# A nanobody against a BED-type domain

The most distinctive residue of this site was a tryptophan at the very end of the target chain, its broad ring tucked among the side chains of a nanobody. The target was a BED-type domain-containing protein from Euteleosteomorpha, possibly just one domain of it.

Target sequence: MPKKCKFQDSWLTKDIYKDWLVKDPREIYMARCRACSKSIKVHAMGEAPVTSHAAGASHRTALCKLKTSLGYVGW

Starting nanobody: QVQLVESGGGSVQPGESLRLSCQASGRGSSFFAIAWYRQAPGKQRELVARIFADGFTDYGDSAWGRFTISRDNTRNTVYLQMTSLNVEDTAVYYCNGYRFFLTPSGEYEHYWGRGTQVTVSS

A model of the two together, with the target as the first chain:
């Protein structure tokens, strides 16, 4: 029986992920992209699906829109 | 010129609560996200909680269900409310903020506070 890969908190701090990758608090075998509003299954391949998602054209477009719309938190 | 200053650390017994504060000051103190990290002796720094510009919050495994991140824009302050503390929560807690510029270079600016000690002992 193959072992399932869990979400790793260390992914949240990587530069390529940190602006959009979020944790699904109810599912340790999933990651979530808040730019695309999509869940990414990590149980079989671990981080590789997250890396593949980051490279996608539709993701890059969605991320650009997210960054533009959020702007900065002023203090 | 931007500074992040943590406060609210201290010593408590297991099961007790603490609230940490991170106050931002200086010109241009606006961020895409503000986060709390922690580092215990001999361990790697880990993400505890973060809050994005739109108010979205996210938590590491160590914090989920027990800690709440929030902000008060009128006081330029982000809080970490910690409840049900245990010995494994003993660490220096750091506030981090970052921002970027919508330019071809896309450079990020990161700011770190000096940290505040939290000690949970029986």
């Amino acid at each position: 029986m193959p072992k399932k890969c869990k979400f790793q908190d260390s992914w949240l701090t990587k530069d390529i992920y940190k602006d959009w990758l979020v944790k699904d608090p109810r599912e340790i075998y999933m990651a979530r992209c808040r730019a695309c509003s999509k869940s990414i299954k990590v149980h079989a391949m671990g981080e590789a699906p997250v890396t593949s998602h980051a490279a996608g054209a539709s993701h890059r477009t969605a991320l650009c829109k997210l960054k533009t719309s959020l702007g900065y938190v002023g203090w | 010129q931007v500074q992040l200053v943590e406060s609210g650390g201290g010593s408590v017994q297991p099961g007790e609560s603490l609230r940490l504060s991170c106050q931002a000051s200086g010109r241009g103190s606006s961020f895409f996200a503000i986060a709390w990290y922690r580092q215990a002796p001999g361990k790697q720094r880990e993400l505890v909680a973060r809050i994005f510009a739109d108010g979205f919050t996210d938590y590491g495994d160590s914090a989920w269900g027990r800690f709440t991140i929030s902000r008060d824009n009128t006081r330029n302050t982000v809080y970490l409310q910690m409840t049900s503390l245990n010995v494994e929560d003993t660490a220096v807690y750091y506030c981090n903020g970052y921002r970027f510029f919508l330019t071809p270079s896309g450079e990020y600016e990161h700011y770190w506070g000096r940290g505040t000690q939290v000690t949970v002992s029986s």

The structures and binding effects all came from computation, with nothing measured. Numbering ran sequentially along each chain, with no antibody scheme.

At the start, that tryptophan, Trp75, touched the binder's Phe31, Ile34, Arg71, Asn76 and Val78. The binder's CDR2 loop lay along the target's Leu21, Val22 and Lys23, while CDR3 reached the target's Lys18, Asp19 and Lys67. Each mutant was made from the best design so far and compared with it.

## CDR2 and its neighboring loops

Changing the binder's aspartate 58 to asparagine gave a mutant that was superior by the score. The aspartate, in CDR2, had rested on the target's Val22 and hydrogen-bonded to the backbone of Lys23. Asparagine kept that bond and reached the backbone of Leu21 too, while the binder's Arg50 lost its bonds to the target's Lys18 and Leu21 and its packing on Leu12. An amide can donate hydrogen bonds as well as accept them, which probably suited this exposed backbone. Asn58 was carried forward.

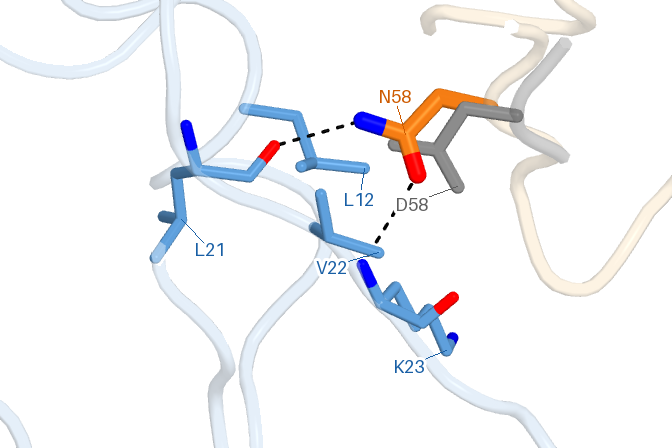
Aspartate 58 to asparagine near the target's Leu21, Val22 and Lys23, with the old side chain gray, the new one orange and target residues blue. These views use one predicted model apiece and draw its polar contacts as dashes; the discussion ignores those that don't recur across predictions.

Phenylalanine 32 to isoleucine, together with phenylalanine 100 to asparagine, was inferior by the score. In CDR1, Phe32 had spanned the target's Asp19, Lys67 and Leu70, whereas isoleucine reached only Leu70. In CDR3, Asn100 still touched the target's Lys67. Losing aromatic surface may have mattered, but the effects could not be separated.

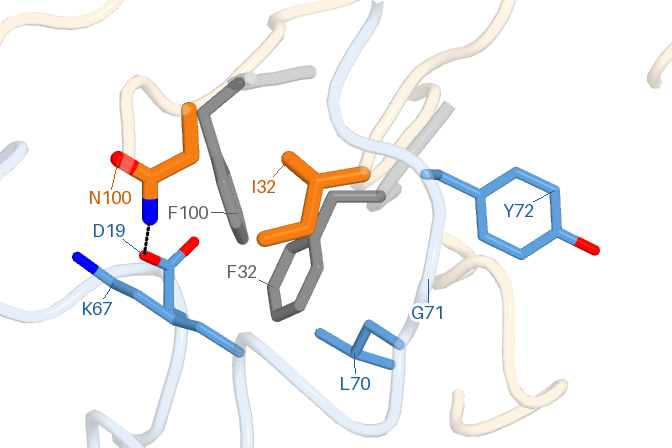
Phenylalanine 32 to isoleucine and phenylalanine 100 to asparagine, with the target's Asp19, Lys67 and Leu70.

Within CDR2, arginine 50 to tyrosine with alanine 53 to serine proved far inferior. Tyrosine kept the hydrogen bond to the backbone of the target's Leu12 and added packing there. Ala53 had by then settled against the target's Trp75, and serine met Tyr72 instead. Either the lost positive charge or the lost tryptophan contact could have been costly.

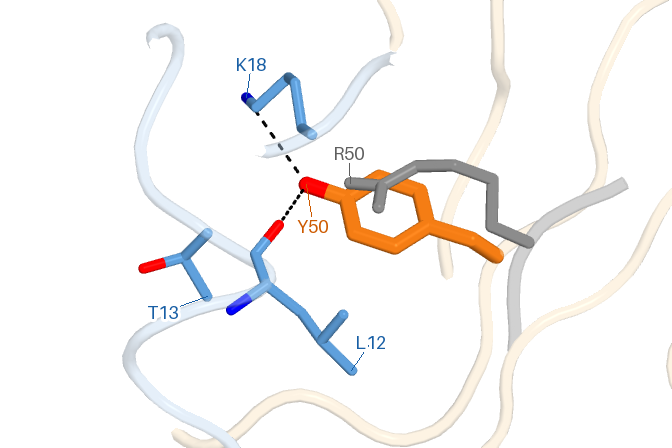
Arginine 50 to tyrosine, beside the target's Leu12, Thr13 and Lys18.

The score also rated tyrosine 59 to alanine inferior. This CDR2 position only grazed the target's Leu12 and Lys23, before and after, so the contacts offered no explanation. Perhaps the ring supported the nanobody's own structure.

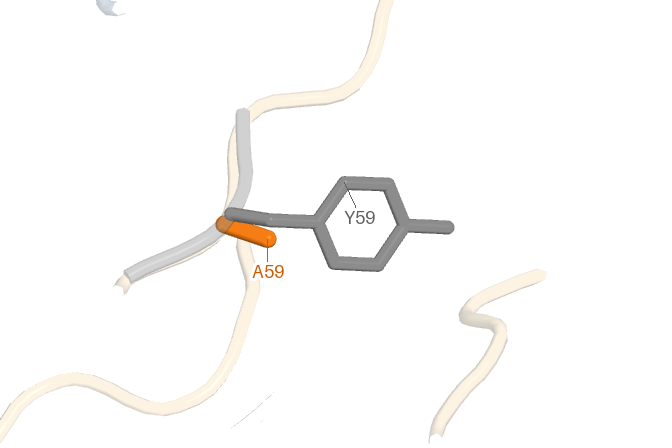
Tyrosine 59 to alanine, with no target residue near enough to draw.

Alanine 53 to glutamate, made alone, was inferior by the score. The small methyl group had fitted against the target's Trp75, while glutamate left it and merely brushed Leu70 and Tyr72. A long, charged side chain seemed poorly matched to these mostly nonpolar surroundings.

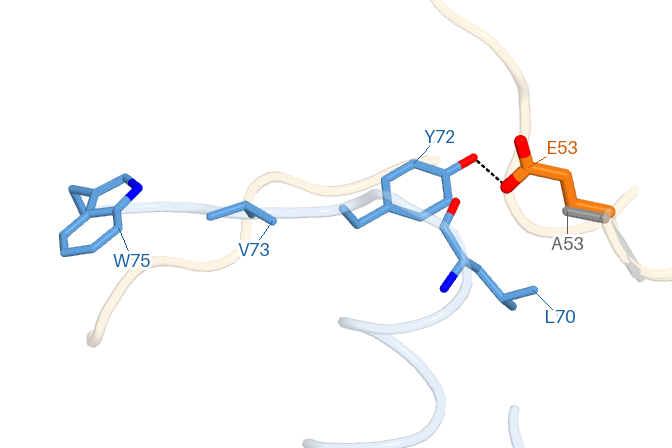
Alanine 53 to glutamate, among the target's Leu70, Tyr72, Val73 and Trp75.

Phenylalanine 52 to tryptophan plus alanine 53 to leucine came out far inferior. Trp52 still lay on the target's Asp19, but Leu53 lost Trp75 and scarcely reached Leu70. The binder's Asn58 also lost its bond to the target's Lys23. Enlarging adjacent residues may have crowded CDR2, and new packing elsewhere, including the binder's Phe101 on Trp75, did not compensate.

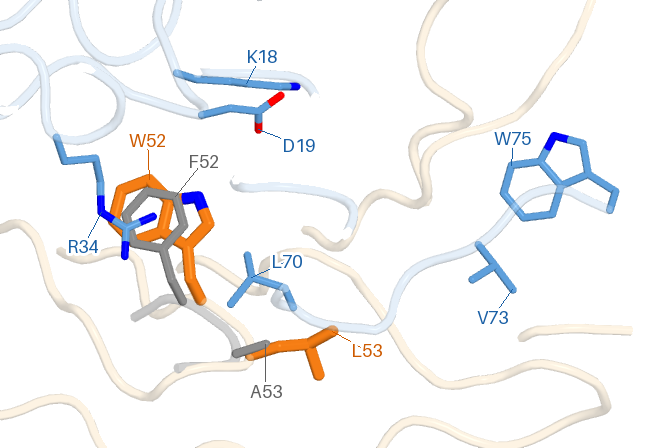
Phenylalanine 52 to tryptophan and alanine 53 to leucine, with the target's Asp19, Arg34, Leu70 and Trp75.

## CDR1 and the surface around Leu70

Pairing phenylalanine 32 to leucine with alanine 53 to leucine produced an inferior mutant by the score. Leu32 retained only the target's Leu70. This time Leu53 stayed on the target's Trp75, so keeping that contact was not enough. The missing ring or the extra bulk at 53 might have been responsible.

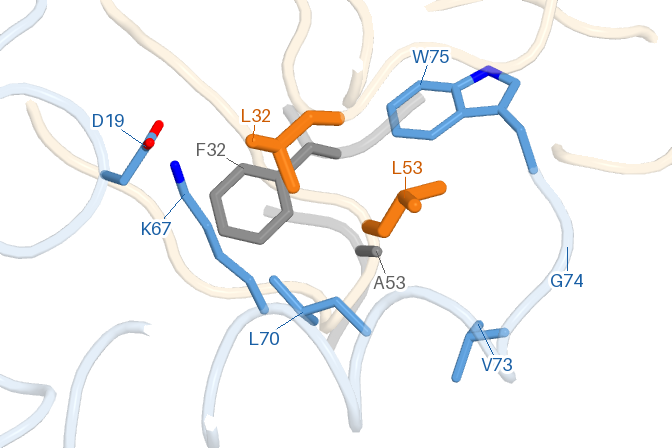
Phenylalanine 32 to leucine and alanine 53 to leucine, near the target's Lys67, Leu70 and Trp75.

Phenylalanine 32 to histidine left the score about level. Histidine gave up the target's Asp19 and Lys67, kept Leu70 and picked up Tyr72, while the binder's Phe31 formed a backbone hydrogen bond with the target's Val73. The contacts with Asp19 and Lys67 therefore looked replaceable, at least by another flat ring that found new partners. Phe32 stayed.

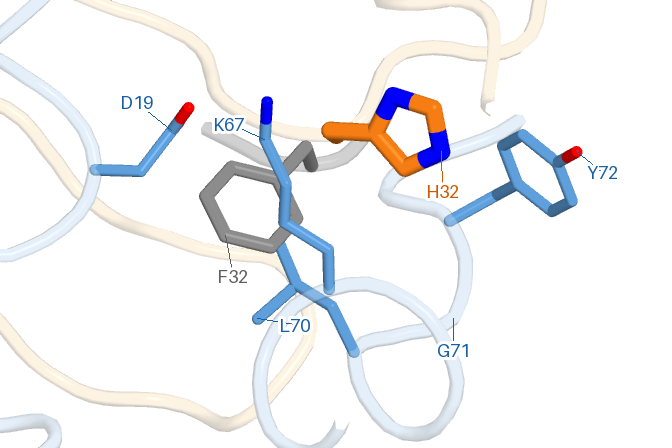
Phenylalanine 32 to histidine, with the target's Asp19, Lys67, Leu70 and Tyr72.

With serine 30 to aspartate and phenylalanine 32 to tyrosine, the result was inferior. Ser30 had touched the target's Gly74, but aspartate found no lasting partner. Tyr32 held the target's Lys67 and Leu70 without Asp19. A ring at 32 was evidently no guarantee, although the new charge at 30 could have been the cause.

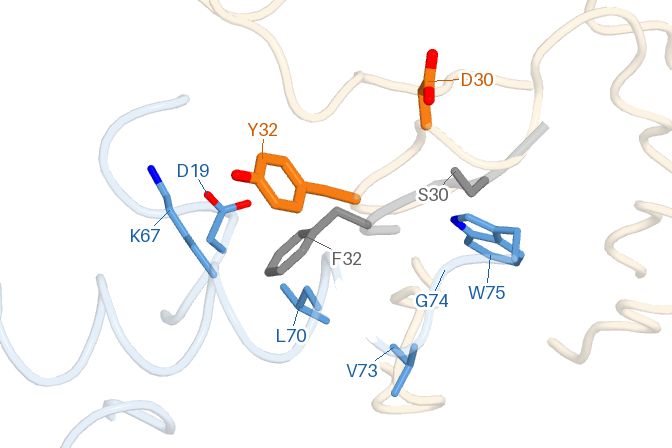
Serine 30 to aspartate and phenylalanine 32 to tyrosine, near the target's Lys67, Leu70 and Gly74.

## The charged patch at Lys18, Asp19 and Lys67

In CDR3, tyrosine 108 to lysine was roughly equivalent by the score. Tyrosine had lain against the target's Asp19 and hydrogen-bonded to both it and Lys67. Lysine formed a salt bridge with Asp19 instead, and the binder's His110 lost its bond to the target's Lys18. Gains and losses apparently balanced, and Tyr108 was retained.

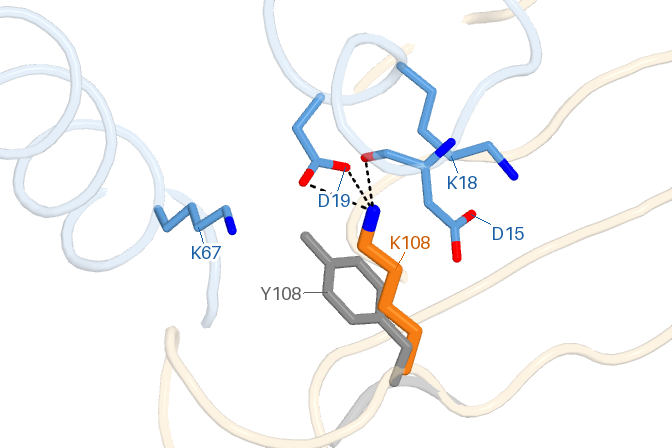
Tyrosine 108 to lysine, with the target's Asp15, Lys18, Asp19 and Lys67.

Phenylalanine 52 to tyrosine, combined with histidine 110 to tyrosine, was superior by the score. Tyr52 preserved the packing on the target's Asp19 and added a hydrogen bond to the backbone of Lys18. In CDR3, His110 had only bonded to the target's Lys18, whereas Tyr110 also packed against it and bonded to Asp15. The binder's Phe31 regained contact with the target's Trp75 as well. Rings tipped with hydroxyls plausibly suited this polar loop, though neither substitution could claim the credit alone. Both joined Asn58 in the best design so far.

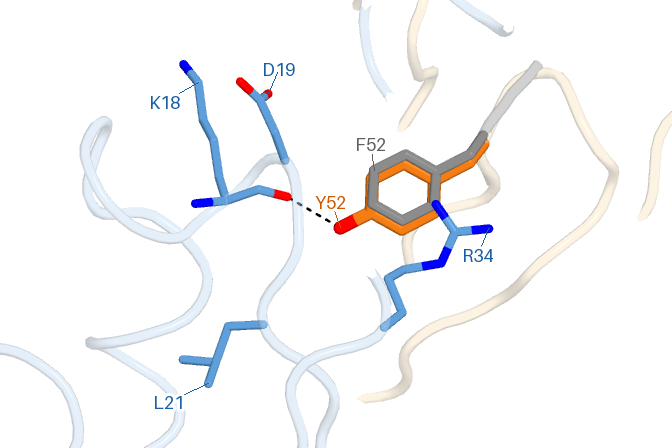
Phenylalanine 52 to tyrosine, beside the target's Lys18, Asp19 and Leu21.

Threonine 103 to serine made no appreciable difference to the score. Neither side chain at this CDR3 position kept up any contact with the target, so the methyl group was probably dispensable. Thr103 remained.

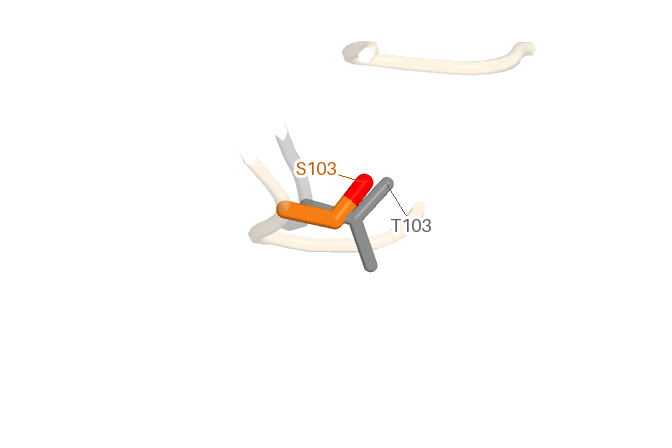
Threonine 103 to serine, with no target residue close enough to appear.

Changing phenylalanine 100 to leucine gave an inferior score. The ring had by then covered the target's Lys67 and Gly71. Leucine touched only Lys67, and the binder's Leu102 came away from the target's Thr68. A broad side chain seemed to help seat CDR3 on this helix, consistent with the earlier mutant containing Asn100.

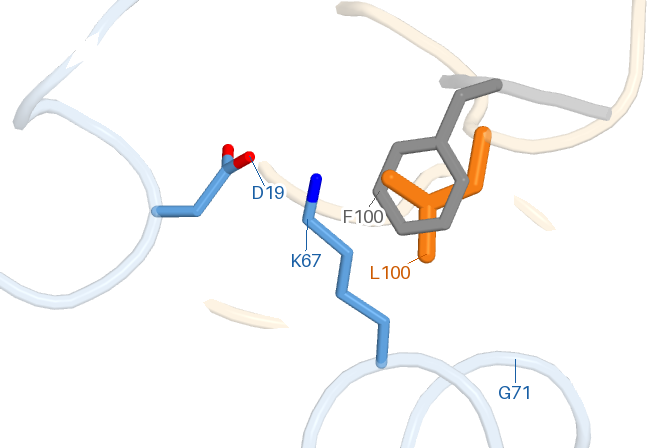
Phenylalanine 100 to leucine, with the target's Asp19, Lys67 and Gly71.

Back in CDR2, tyrosine 52 to tryptophan was inferior by the score. The backbone hydrogen bond moved from the target's Lys18 to Asp19, and the larger ring added packing on Val22 and Arg34. Meanwhile the binder's Asn58 packed on the target's Val22 and Lys23 but lost its bond to Leu21. Both mutants with Trp52 had cost Asn58 a backbone bond, suggesting that the bulk disturbed the loop.

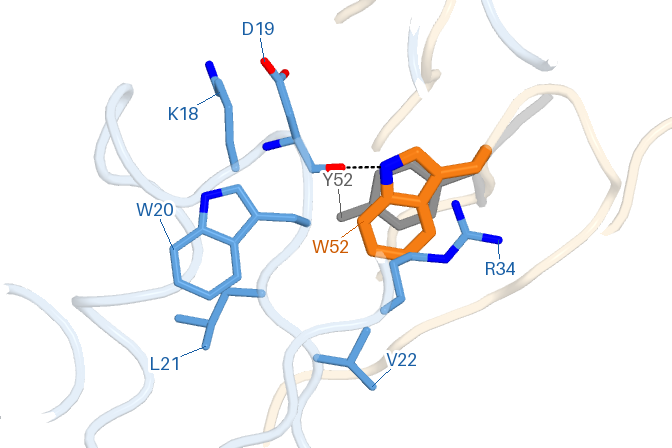
Tyrosine 52 to tryptophan, among the target's Lys18, Asp19, Leu21, Val22 and Arg34.

## The tip of CDR3

Phenylalanine 101 to tyrosine with threonine 103 to serine scored about even. Neither original residue had a persistent target contact. Tyr101 met the target's Tyr72 and Ser103 skimmed Trp75, while the binder's Arg71 lost its contact with Trp75. The exchange brought no evident gain, and the pair was set aside.

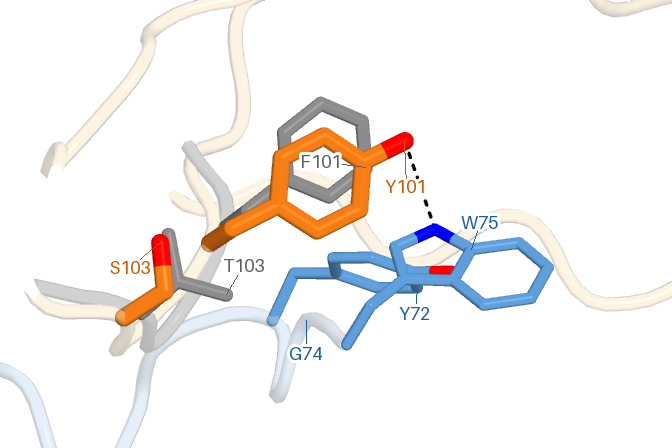
Phenylalanine 101 to tyrosine and threonine 103 to serine, near the target's Tyr72, Gly74 and Trp75.

On its own, phenylalanine 101 to tyrosine was also neutral by the score. Here neither ring stayed in touch with the target, so the Tyr72 contact looked incidental. Phe101 was kept.

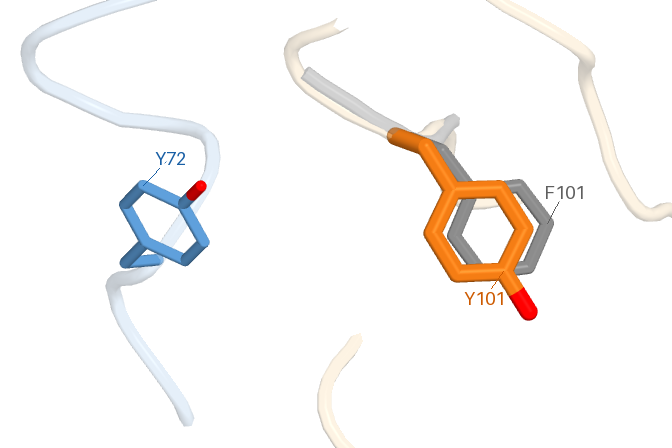
Phenylalanine 101 to tyrosine, with the target's Tyr72.

Glycine 106 to aspartate left the score essentially unchanged. Glycine had made no sustained contact, and aspartate formed a salt bridge with the target's Lys67. Such a bridge can be worth little when water already satisfies both charges, which may have applied here. The substitution was not adopted.

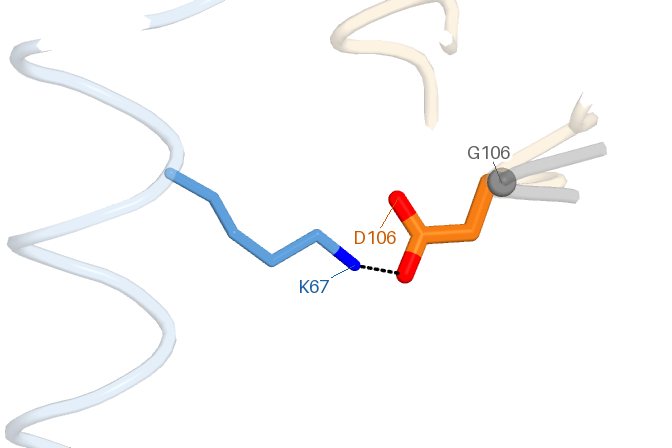
Glycine 106 to aspartate, beside the target's Lys67.

## The whole interface

The best design overall carried aspartate 58 to asparagine, phenylalanine 52 to tyrosine and histidine 110 to tyrosine. It was superior to the start by the score, and its interface was predicted with confidence.

Final nanobody: QVQLVESGGGSVQPGESLRLSCQASGRGSSFFAIAWYRQAPGKQRELVARIYADGFTNYGDSAWGRFTISRDNTRNTVYLQMTSLNVEDTAVYYCNGYRFFLTPSGEYEYYWGRGTQVTVSS

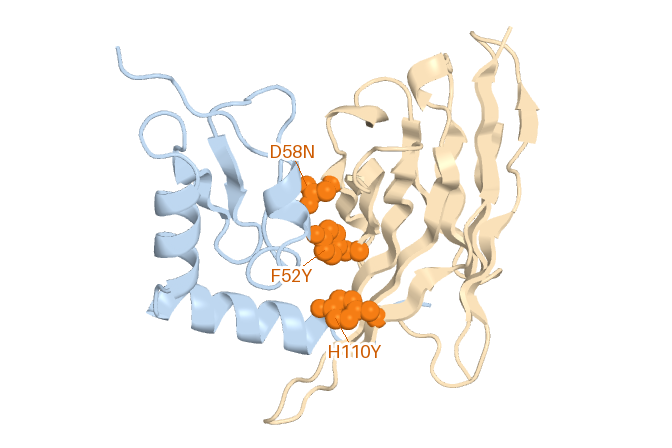
The final complex, with the target pale blue, the binder pale orange and the side chains that differ from the start as orange spheres.

The predictions favored a binder that kept the target's Trp75 enclosed, here by Phe31, Ile34, Arg71, Asn73 and Val78. The binder's Asp54 and Asp61 formed salt bridges with the target's Arg34 and Lys23, and its Phe56 covered Val22, though none of these side chains was varied.

Along the target's loop from Asp15 to Lys23, the predictions favored neutral hydrogen-bonding groups on the binder: an amide at 58, and tyrosines at 52 and 110, taken as a pair, alongside the existing Tyr98 and Tyr108. Toward the target's Lys67, Leu70 and Gly71, they favored phenylalanine at binder position 100 and phenylalanine or histidine at 32. Keeping the small Ala53 and the ring of Tyr59 looked prudent, as did keeping Arg50, although it was never changed alone.

They argued against tryptophan at binder position 52, glutamate at 53 and a smaller side chain at 100. New salt bridges from 106 or 108, and conservative changes at 101 and 103, brought no predicted advantage.